# Tuning an antibody against a PASTA domain-containing protein

The target was a PASTA domain-containing protein from Streptosporangiaceae, possibly a single domain of it, and the binder was an antibody Fv.

Target sequence: MGSALDRDNVHAFVCEVVEWVVDRIRHAERLPRRSRHVRLPDLTGLPVPEARLRAMEAGVTLTLVRTQPNPPPVPGMVIEQSPDPERRVRRDSAVTVWLRF

Starting antibody: VH: EVQLVESGPSLVKPSQTLSLTCSVTGDSITNYRWNWIRKFPGNKLEFMGYILEDGIAIYKPSLKSRISITRDTSKNQYFLQLNSVTAEDTATYYCARPKGKNKGGRRILAYWGQGTSVTVSS VL: DIQMTQTTSSLSASLGDGITISCRASQDITDYLNWYQQKPDGTVKLLIYYADKLQSGVPSRFSGSGSGTDYSLTISNLEQEDIATYFCQQDMALFFTFGGGTKLEIK

In silico complex, binder last:
Amino acid sequence: MGSALDRDNVHAFVCEVVEWVVDRIRHAERLPRRSRHVRLPDLTGLPVPEARLRAMEAGVTLTLVRTQPNPPPVPGMVIEQSPDPERRVRRDSAVTVWLRF
Amino acid sequence: EVQLVESGPSLVKPSQTLSLTCSVTGDSITNYRWNWIRKFPGNKLEFMGYILEDGIAIYKPSLKSRISITRDTSKNQYFLQLNSVTAEDTATYYCARPKGKNKGGRRILAYWGQGTSVTVSS
Amino acid sequence: DIQMTQTTSSLSASLGDGITISCRASQDITDYLNWYQQKPDGTVKLLIYYADKLQSGVPSRFSGSGSGTDYSLTISNLEQEDIATYFCQQDMALFFTFGGGTKLEIK
């Protein structure tokens, strides 16, 4: 036997869902993305575990670049950073750090 | 007074390695980030890379596959090697030291050598 | 890379004049902009750093201005020793870049 839903009810429901989704997208584009810049911490001179903690607290992610092929089993130290400390970047941006061991 | 002097061959054949020396007086090369810059015909300046206080070098990505920057702290010299050169590497090469060690002055090039002209030609 | 543009490659002026050299960045560099002078003999000298700070030993007739993407070097009361090529440099990014230079000649 057929469904309890008829064609007019399904069409109206789909239209409401589409309109709701379009409205959510419009609100998301207007809301806090522009105000979600963060100020970069100074990570130079920190060992990797501390640099990761500071980056997490600031709302950014790290990309690590090793400068030595076979590093010893010690935490790497940050020797250079890009972008520079105190720059404003979008939340969740990647910050590149170069490591010495 | 800090002085930087570039030296090396003025003519290099294509596919060979360009090797230059920067001799530094008036400061220790372990105190700053020491740069190599080149100026092409037509006045285009290009940052090539630098060597950090602890001897680790960082390179412009487009050059990374064929550049090496090293140093000899006992002679207070640092070096540029550029492999597999072509005519496009014809330029005047400069060594340069920054104004300071901190984030506010470490990319401001306060001291430059006179430059050395290198032609890559058969 | 952040591109630096000096649209004027050559400039001619008379002794005693004032001139302005422009530099534009491809994105906001937040005053991380330096000016250099290269004399005909090849000597390179830092003039201005952080957009408007005068380097020690540089005459006060040199000044820098601008913000965002647009910056200028002004030289007042031109002297013979000011014959040179002038370069801007952004130092916001680790891989810093230079403008194409503006050659100043005295007519």
């Amino acid at each position: 036997m057929g469904s309890a839903l008829d064609r007019d009810n399904v069409h109206a429901f789909v239209c409401e869902v589409v309109e709701w989704v379009v409205d959510r997208i419009r609100h998301a584009e207007r809301l806090p993305r522009r105000s979600r810049h963060v100020r970069l911490p100074d990570l130079t001179g920190l060992p990797v575990p501390e640099a990761r903690l500071r980056a997490m607290e600031a709302g950014v992610t790290l990309t690590l670049v090793r400068t030595q092929p076979n590093p010893p089993p010690v935490p790497g130290m940050v020797i250079e950073q890009s972008p520079d400390p105190e720059r404003r970047v979008r939340r969740d941006s990647a910050v590149t750090v170069w490591l010495r061991f | 007074e800090v002085q930087l002097v570039e030296s090396g061959p003025s003519l290099v054949k294509p596919s060979q390695t360009l090797s230059l020396t920067c001799s530094v007086t008036g400061d220790s090369i372990t105190n700053y980030r020491w740069n190599w810059i080149r100026k092409f015909p037509g006045n285009k300046l290009e940052f090539m890379g630098y060597i950090l206080e602890d001897g680790i070098a960082i390179y412009k990505p487009s050059l990374k596959s064929r550049i090496s920057i090293t140093r000899d702290t006992s002679k207070n010299q640092y070096f540029l090697q550029l492999n597999s050169v072509t005519a496009e590497d014809t330029a005047t090469y400069y060594c340069a030291r920054p104004k300071g060690k901190n984030k506010g002055g470490r990319r401001i090039l306060a001291y430059w050598g006179q430059g050395t002209s290198v032609t890559v030609s058969s | 890379d952040i591109q630096m543009t000096q649209t004027t490659s050559s400039l001619s002026a008379s002794l005693g004049d004032g001139i302005t050299i422009s530099c534009r960045a491809s994105q906001d560099i937040t005053d991380y902009l330096n000016w250099y002078q290269q004399k005909p003999d090849g000597t390179v000298k830092l003039l201005i750093y952080y957009a408007d700070k005068l380097q020690s030993g540089v005459p006060s007739r040199f000044s820098g201005s601008g913000s965002g993407t647009d910056y200028s070097l002004t030289i007042s009361n031109l002297e013979q020793e000011d014959i040179a090529t002038y370069f801007c440099q952004q130092d916001m990014a680790l891989f810093f870049t230079f403008g194409g230079g503006t050659k100043l000649e005295i007519k």

The site spanned target strands and a short loop, with acidic Glu80 and Asp84 near Ile79, Trp98 and Arg87. Heavy-chain Arg33, Arg106 and Arg107 formed salt bridges with target Glu80, while light-chain Leu94 and Phe95 rested against target Trp98.

Residues are numbered sequentially along each chain. Each variant was compared with the reference, the best design up to that point. All structures and changes in binding were computed, not measured.

## 1. Heavy-chain E53P

Heavy-chain E53P was expected to strengthen the complex and became the reference. Neither residue held a steady target contact, so any benefit was presumably indirect, perhaps through loop shape. Heavy-chain Arg106 gained contact with target Pro85.

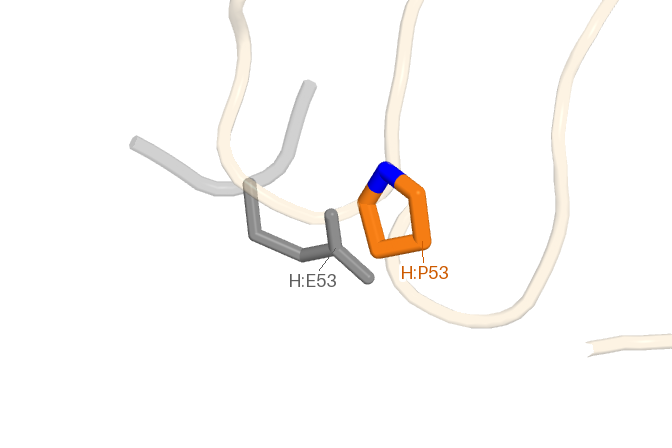
Heavy-chain E53P, with the old side chain gray and the new one orange; target residues, blue in the close-ups, are too distant to appear here. In every panel, a dashed line is a polar contact in that particular model; the text follows the consensus of the predictions, so the two can differ.

## 2. Light-chain T30Y + Y32F

With light-chain T30Y + Y32F, the antibody was predicted to bind far more loosely, and the reference stayed. Light-chain Thr30 had hydrogen-bonded to the backbone of target Arg88, and light-chain Tyr32 had lain against target Arg87. The variant could not be placed reliably, leaving the cause unclear.

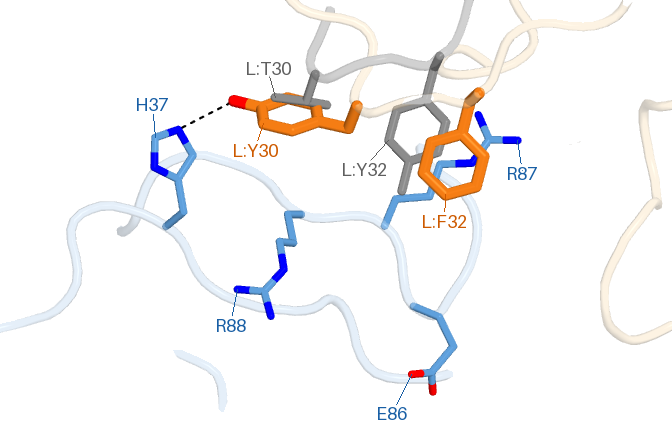
Light-chain T30Y + Y32F with target His37, Arg87 and Arg88.

## 3. Heavy-chain R33N + Y50W + D54E + I56Y

Following heavy-chain R33N + Y50W + D54E + I56Y, predicted binding was greatly reduced, and the variant was dropped. No dependable arrangement emerged. Heavy-chain Arg33 and Tyr50 had given target Glu80 a salt bridge and a hydrogen bond, whose removal may have contributed.

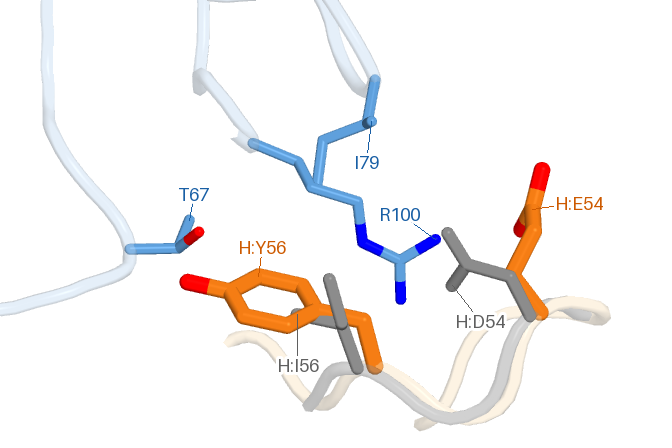
Heavy-chain I56Y + D54E, overlaid on the earlier pose, with target Thr67, Ile79 and Arg100.

## 4. Light-chain Y32F + F95Y

Modelled binding after light-chain Y32F + F95Y improved, and both replacements were carried forward. Light-chain Phe32 touched target Pro83 and Val89 as well as Arg87, a plausible fit for a less polar ring. Light-chain Tyr95 stayed against target Trp98 and added a hydrogen bond to it. Heavy-chain Arg106 also reached target Asp42 and Thr44. Either replacement could have supplied the gain.

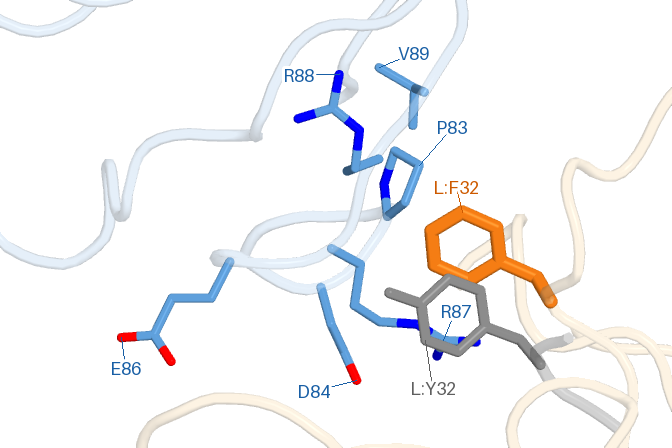
Light-chain Y32F with target Pro83, Arg87 and Val89.

## 5. Light-chain T30Y + F32Y

According to the structural model, light-chain T30Y + F32Y left binding about the same, so the reference stood. Light-chain Tyr30 hydrogen-bonded to target His37, which threonine had only grazed, while light-chain Tyr32 gave up target Pro83 and Val89. The pose shifted, and gains and losses may have cancelled.

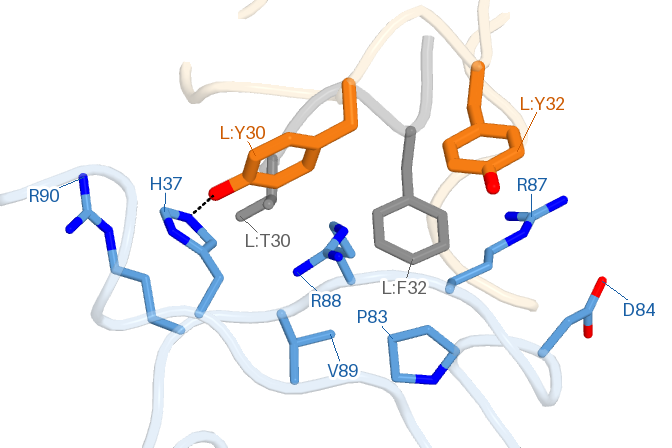
Light-chain T30Y + F32Y with target His37, Pro83, Arg87 and Val89.

## 6. Heavy-chain Y50K + R106K, light-chain L94H + Y95M

The model suggested that heavy-chain Y50K + R106K with light-chain L94H + Y95M likely diminished binding sharply, and the set was discarded. Its position on the target was uncertain. Lysine keeps arginine's charge but may not have reproduced its links to target Asp42, Thr44 and Glu80. Both light-chain replacements also altered partners of target Trp98.

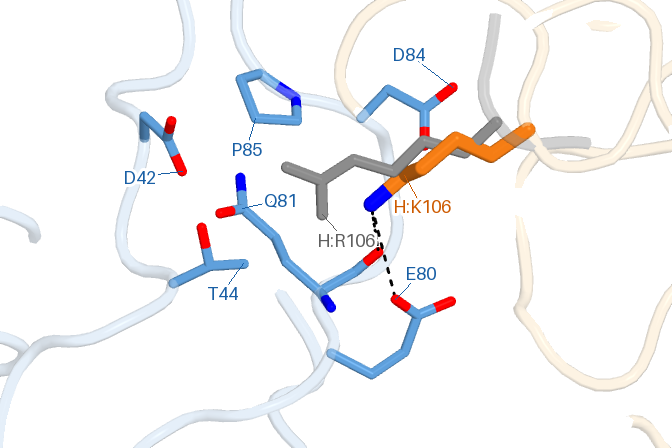
Heavy-chain R106K with target Asp42, Thr44, Glu80 and Asp84.

## 7. Heavy-chain Y50H + G104L, light-chain Y50R + L94T

Heavy-chain Y50H + G104L with light-chain Y50R + L94T was expected to weaken the complex greatly and was not kept. With no trustworthy structure, possible causes included disturbed contacts at target Glu80 and Trp98, and a positive charge where light-chain Tyr50 had met target Arg87.

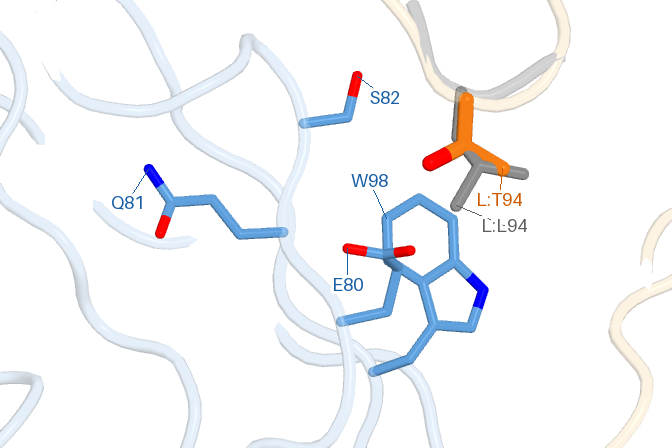
Light-chain L94T, overlaid on the earlier pose, with target Glu80, Ser82 and Trp98.

## 8. Light-chain F32Y + M92Q

With light-chain F32Y + M92Q, the antibody was predicted to bind more loosely, leaving the reference unchanged. Light-chain Tyr32 again lacked contact with target Pro83 and Val89. Light-chain Gln92 only brushed the target and lost methionine's backbone hydrogen bond to target Ser82. New contacts elsewhere apparently did not compensate.

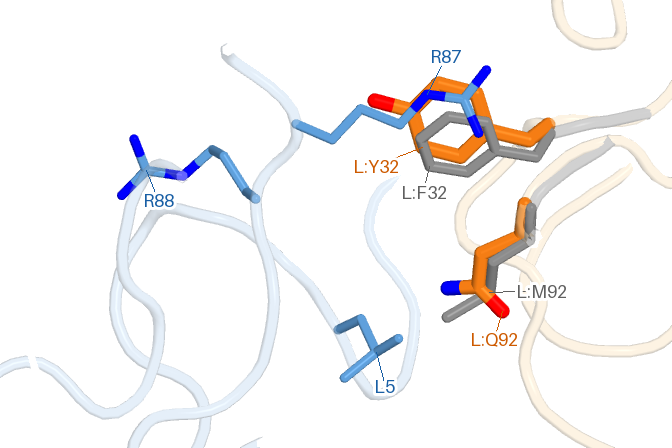
Light-chain F32Y + M92Q, with the old binder overlaid on the new pose, beside target Leu5, Arg87 and Arg88.

## 9. Heavy-chain I58S + G104P, light-chain D31E + F32M

Following heavy-chain I58S + G104P and light-chain D31E + F32M, computed binding fell steeply, and the variant was set aside. Its contacts could not be assigned. Serine may have been too small to replace isoleucine against target Glu80 and Trp98, and proline may have distorted the third heavy-chain loop.

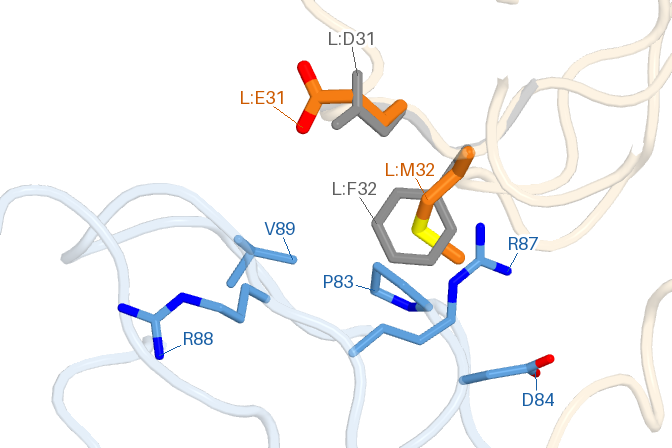
Light-chain D31E + F32M, overlaid on the earlier pose, with target Pro83, Arg87 and Val89.

## 10. Light-chain T30Y + M92Q

Predicted binding after light-chain T30Y + M92Q remained comparable, and the reference held. Light-chain Tyr30 hydrogen-bonded to target His37, while light-chain residue 92 exchanged target Ser82 for Pro83 and the Arg88 backbone. Heavy-chain Arg106 lost target Asp42 and Thr44, possibly offsetting those gains.

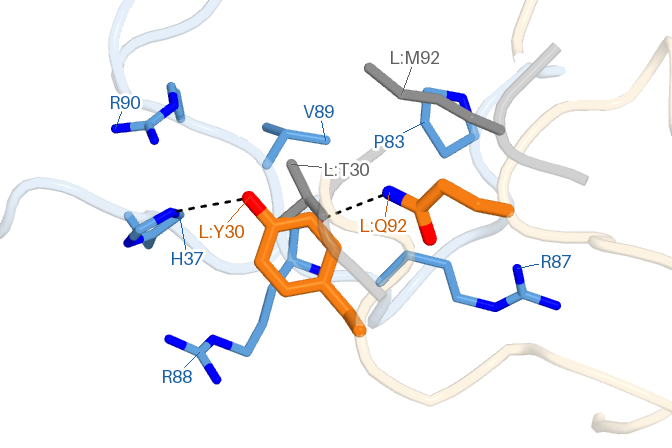
Light-chain T30Y + M92Q with target His37, Pro83 and Arg88.

## 11. Heavy-chain P53E, light-chain T30Y + F32Y + M92Q

According to the structural model, heavy-chain P53E with light-chain T30Y + F32Y + M92Q increased binding. This became the reference, undoing two earlier replacements.

Light-chain Tyr30 hydrogen-bonded to target His37 and lay against Arg88 and Val89. Light-chain Gln92 met target Pro83 and hydrogen-bonded to the Arg88 backbone. Together they covered the residues that light-chain Phe32 had contacted and Tyr32 did not, which may explain why the combination outperformed the pairs. The heavy-chain reversion made no steady contact, and its share was not isolated.

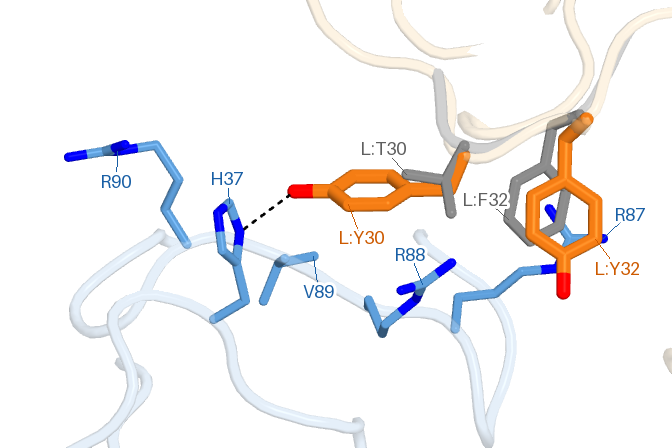
Light-chain T30Y + F32Y, with the old binder overlaid on the new pose, beside target His37, Arg87, Arg88 and Val89.

## 12. Heavy-chain I58F

The model indicated that heavy-chain I58F likely diminished binding greatly, so isoleucine stayed. Phenylalanine kept target Glu80 and Trp98 and added Ile79. However, heavy-chain Tyr50 and Leu52 lost their packing against target Glu80, and heavy-chain Ile56 left target Thr67. The larger ring probably disturbed its neighbours.

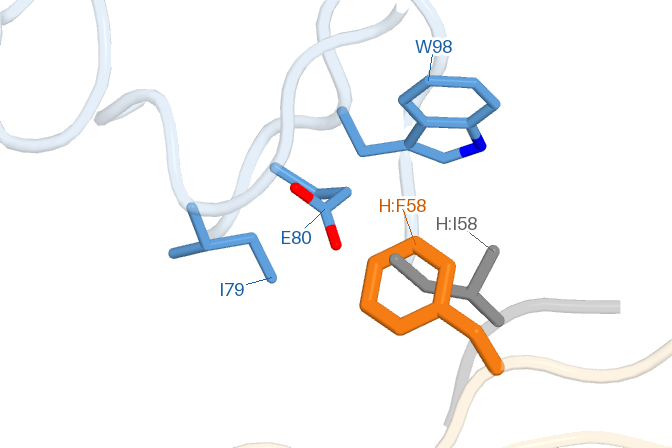
Heavy-chain I58F with target Ile79, Glu80 and Trp98.

## 13. Light-chain Y30R + Y32H

Light-chain Y30R + Y32H was expected to weaken the complex severely and was rejected. Light-chain Arg30 left target His37, Arg88 and Val89 for the Ala94 backbone, perhaps repelled by the arginine-rich patch. Light-chain His32 gained hydrogen bonds to target Ser82 and Arg87, but the pose shifted and some heavy-chain packing was lost.

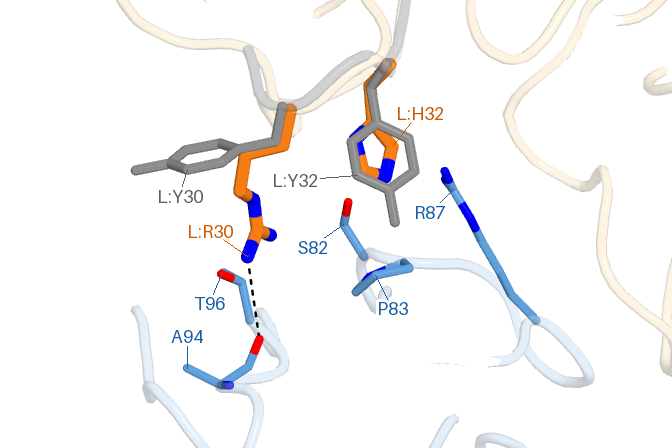
Light-chain Y30R + Y32H, with the old binder overlaid on the new pose, beside target Ser82, Arg87 and Ala94.

## 14. Heavy-chain R106H, light-chain D91Q

With heavy-chain R106H and light-chain D91Q, the antibody was predicted to bind much more loosely, and neither was retained. No convincing complex emerged. The original residues had formed salt bridges with target Asp84 and Arg87, respectively, so losing complementary charges was a plausible cause.

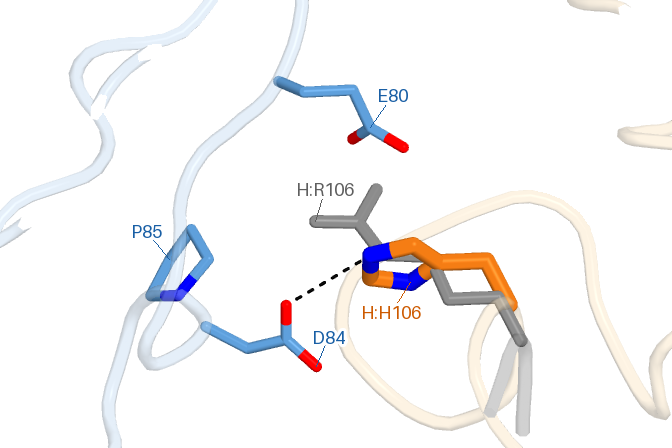
Heavy-chain R106H with target Glu80, Asp84 and Pro85.

## 15. Heavy-chain R106M, light-chain D91Q + Q92W + L94Q

Following heavy-chain R106M and light-chain D91Q + Q92W + L94Q, predicted binding was sharply reduced, and the reference remained. The geometry was unresolved. The same charges were removed, and extra bulk near target Pro83 or polarity beside Trp98 may have added to the cost.

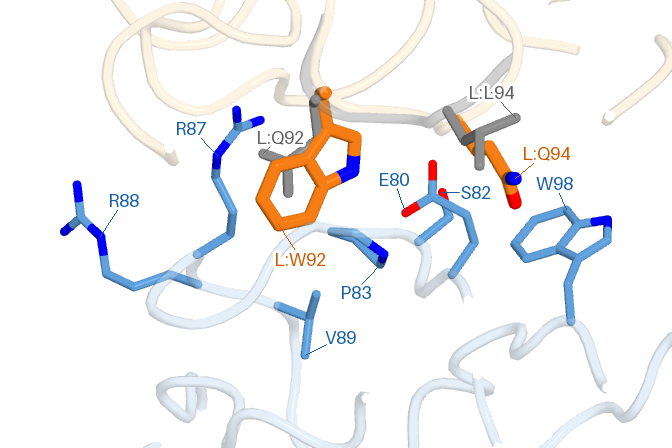
Light-chain Q92W + L94Q, overlaid on the earlier pose, with target Pro83, Arg88 and Trp98.

## 16. Light-chain L94F + Y95L

Modelled binding after light-chain L94F + Y95L improved, giving a new reference. Light-chain Phe94 kept the contact with target Trp98 and the backbone hydrogen bond to Ser82, and now leaned against Ser82 instead of Glu80. Light-chain Leu95 lost tyrosine's contact with target Trp98, suggesting that a ring at light-chain position 94 could serve this patch.

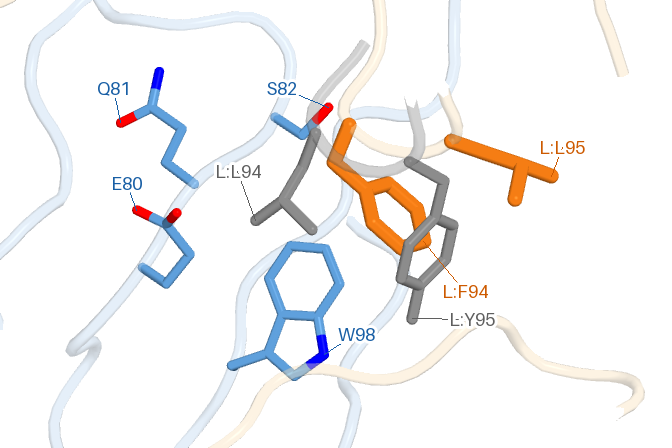
Light-chain L94F + Y95L with target Glu80, Ser82 and Trp98.

## 17. Heavy-chain L52R, light-chain L95P

According to the structural model, heavy-chain L52R with light-chain L95P increased binding, and both were kept. Leucine had simply rested against target Glu80, whereas arginine formed a salt bridge with it and hydrogen-bonded to the Ile79 backbone. This may have outweighed the lost bridge between heavy-chain Asp54 and target Arg100. Light-chain Pro95, like leucine, made no lasting contact but could have influenced loop shape.

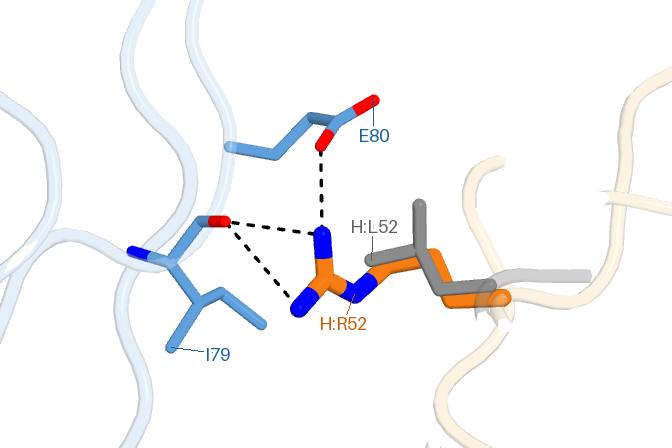
Heavy-chain L52R with target Ile79 and Glu80.

## What the predictions favored

Variant 17 was the best design, with far better predicted binding than the start and a confidently modelled interface. Relative to the starting antibody, it carried heavy-chain L52R and light-chain T30Y + M92Q + L94F + F95P.

Final antibody: VH: EVQLVESGPSLVKPSQTLSLTCSVTGDSITNYRWNWIRKFPGNKLEFMGYIREDGIAIYKPSLKSRISITRDTSKNQYFLQLNSVTAEDTATYYCARPKGKNKGGRRILAYWGQGTSVTVSS VL: DIQMTQTTSSLSASLGDGITISCRASQDIYDYLNWYQQKPDGTVKLLIYYADKLQSGVPSRFSGSGSGTDYSLTISNLEQEDIATYFCQQDQAFPFTFGGGTKLEIK

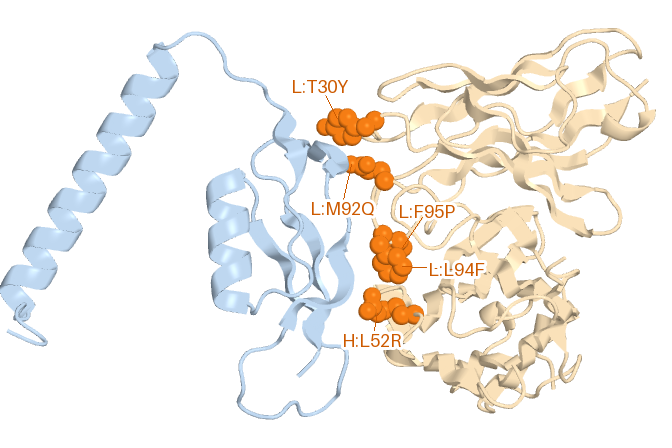
The final complex, with the target pale blue, the antibody pale orange and side chains differing from the start as orange spheres.

The predictions favored positive charge around target Glu80 and Asp84, supplied by heavy-chain Arg33, Arg52, Arg106 and Arg107. Heavy-chain Tyr50 added a hydrogen bond, and heavy-chain Ile56 and Ile58 provided aliphatic packing.

On the light chain, they favored acidic Asp91 and aromatic Tyr32 against target Arg87. Light-chain Tyr30 beside target His37 and light-chain Gln92 beside the target Arg88 backbone were favored only within a larger combination. Target Trp98 suited a hydrophobic side chain at light-chain position 94, while position 95 tolerated several residues.

The clearest thing to avoid was a bulky ring at heavy-chain position 58. Variants that replaced heavy-chain Tyr50 or Arg106, neutralized light-chain Asp91, made light-chain position 94 polar, or added arginine near target Arg87 and Arg88 were also predicted to bind far worse, although each carried other replacements too.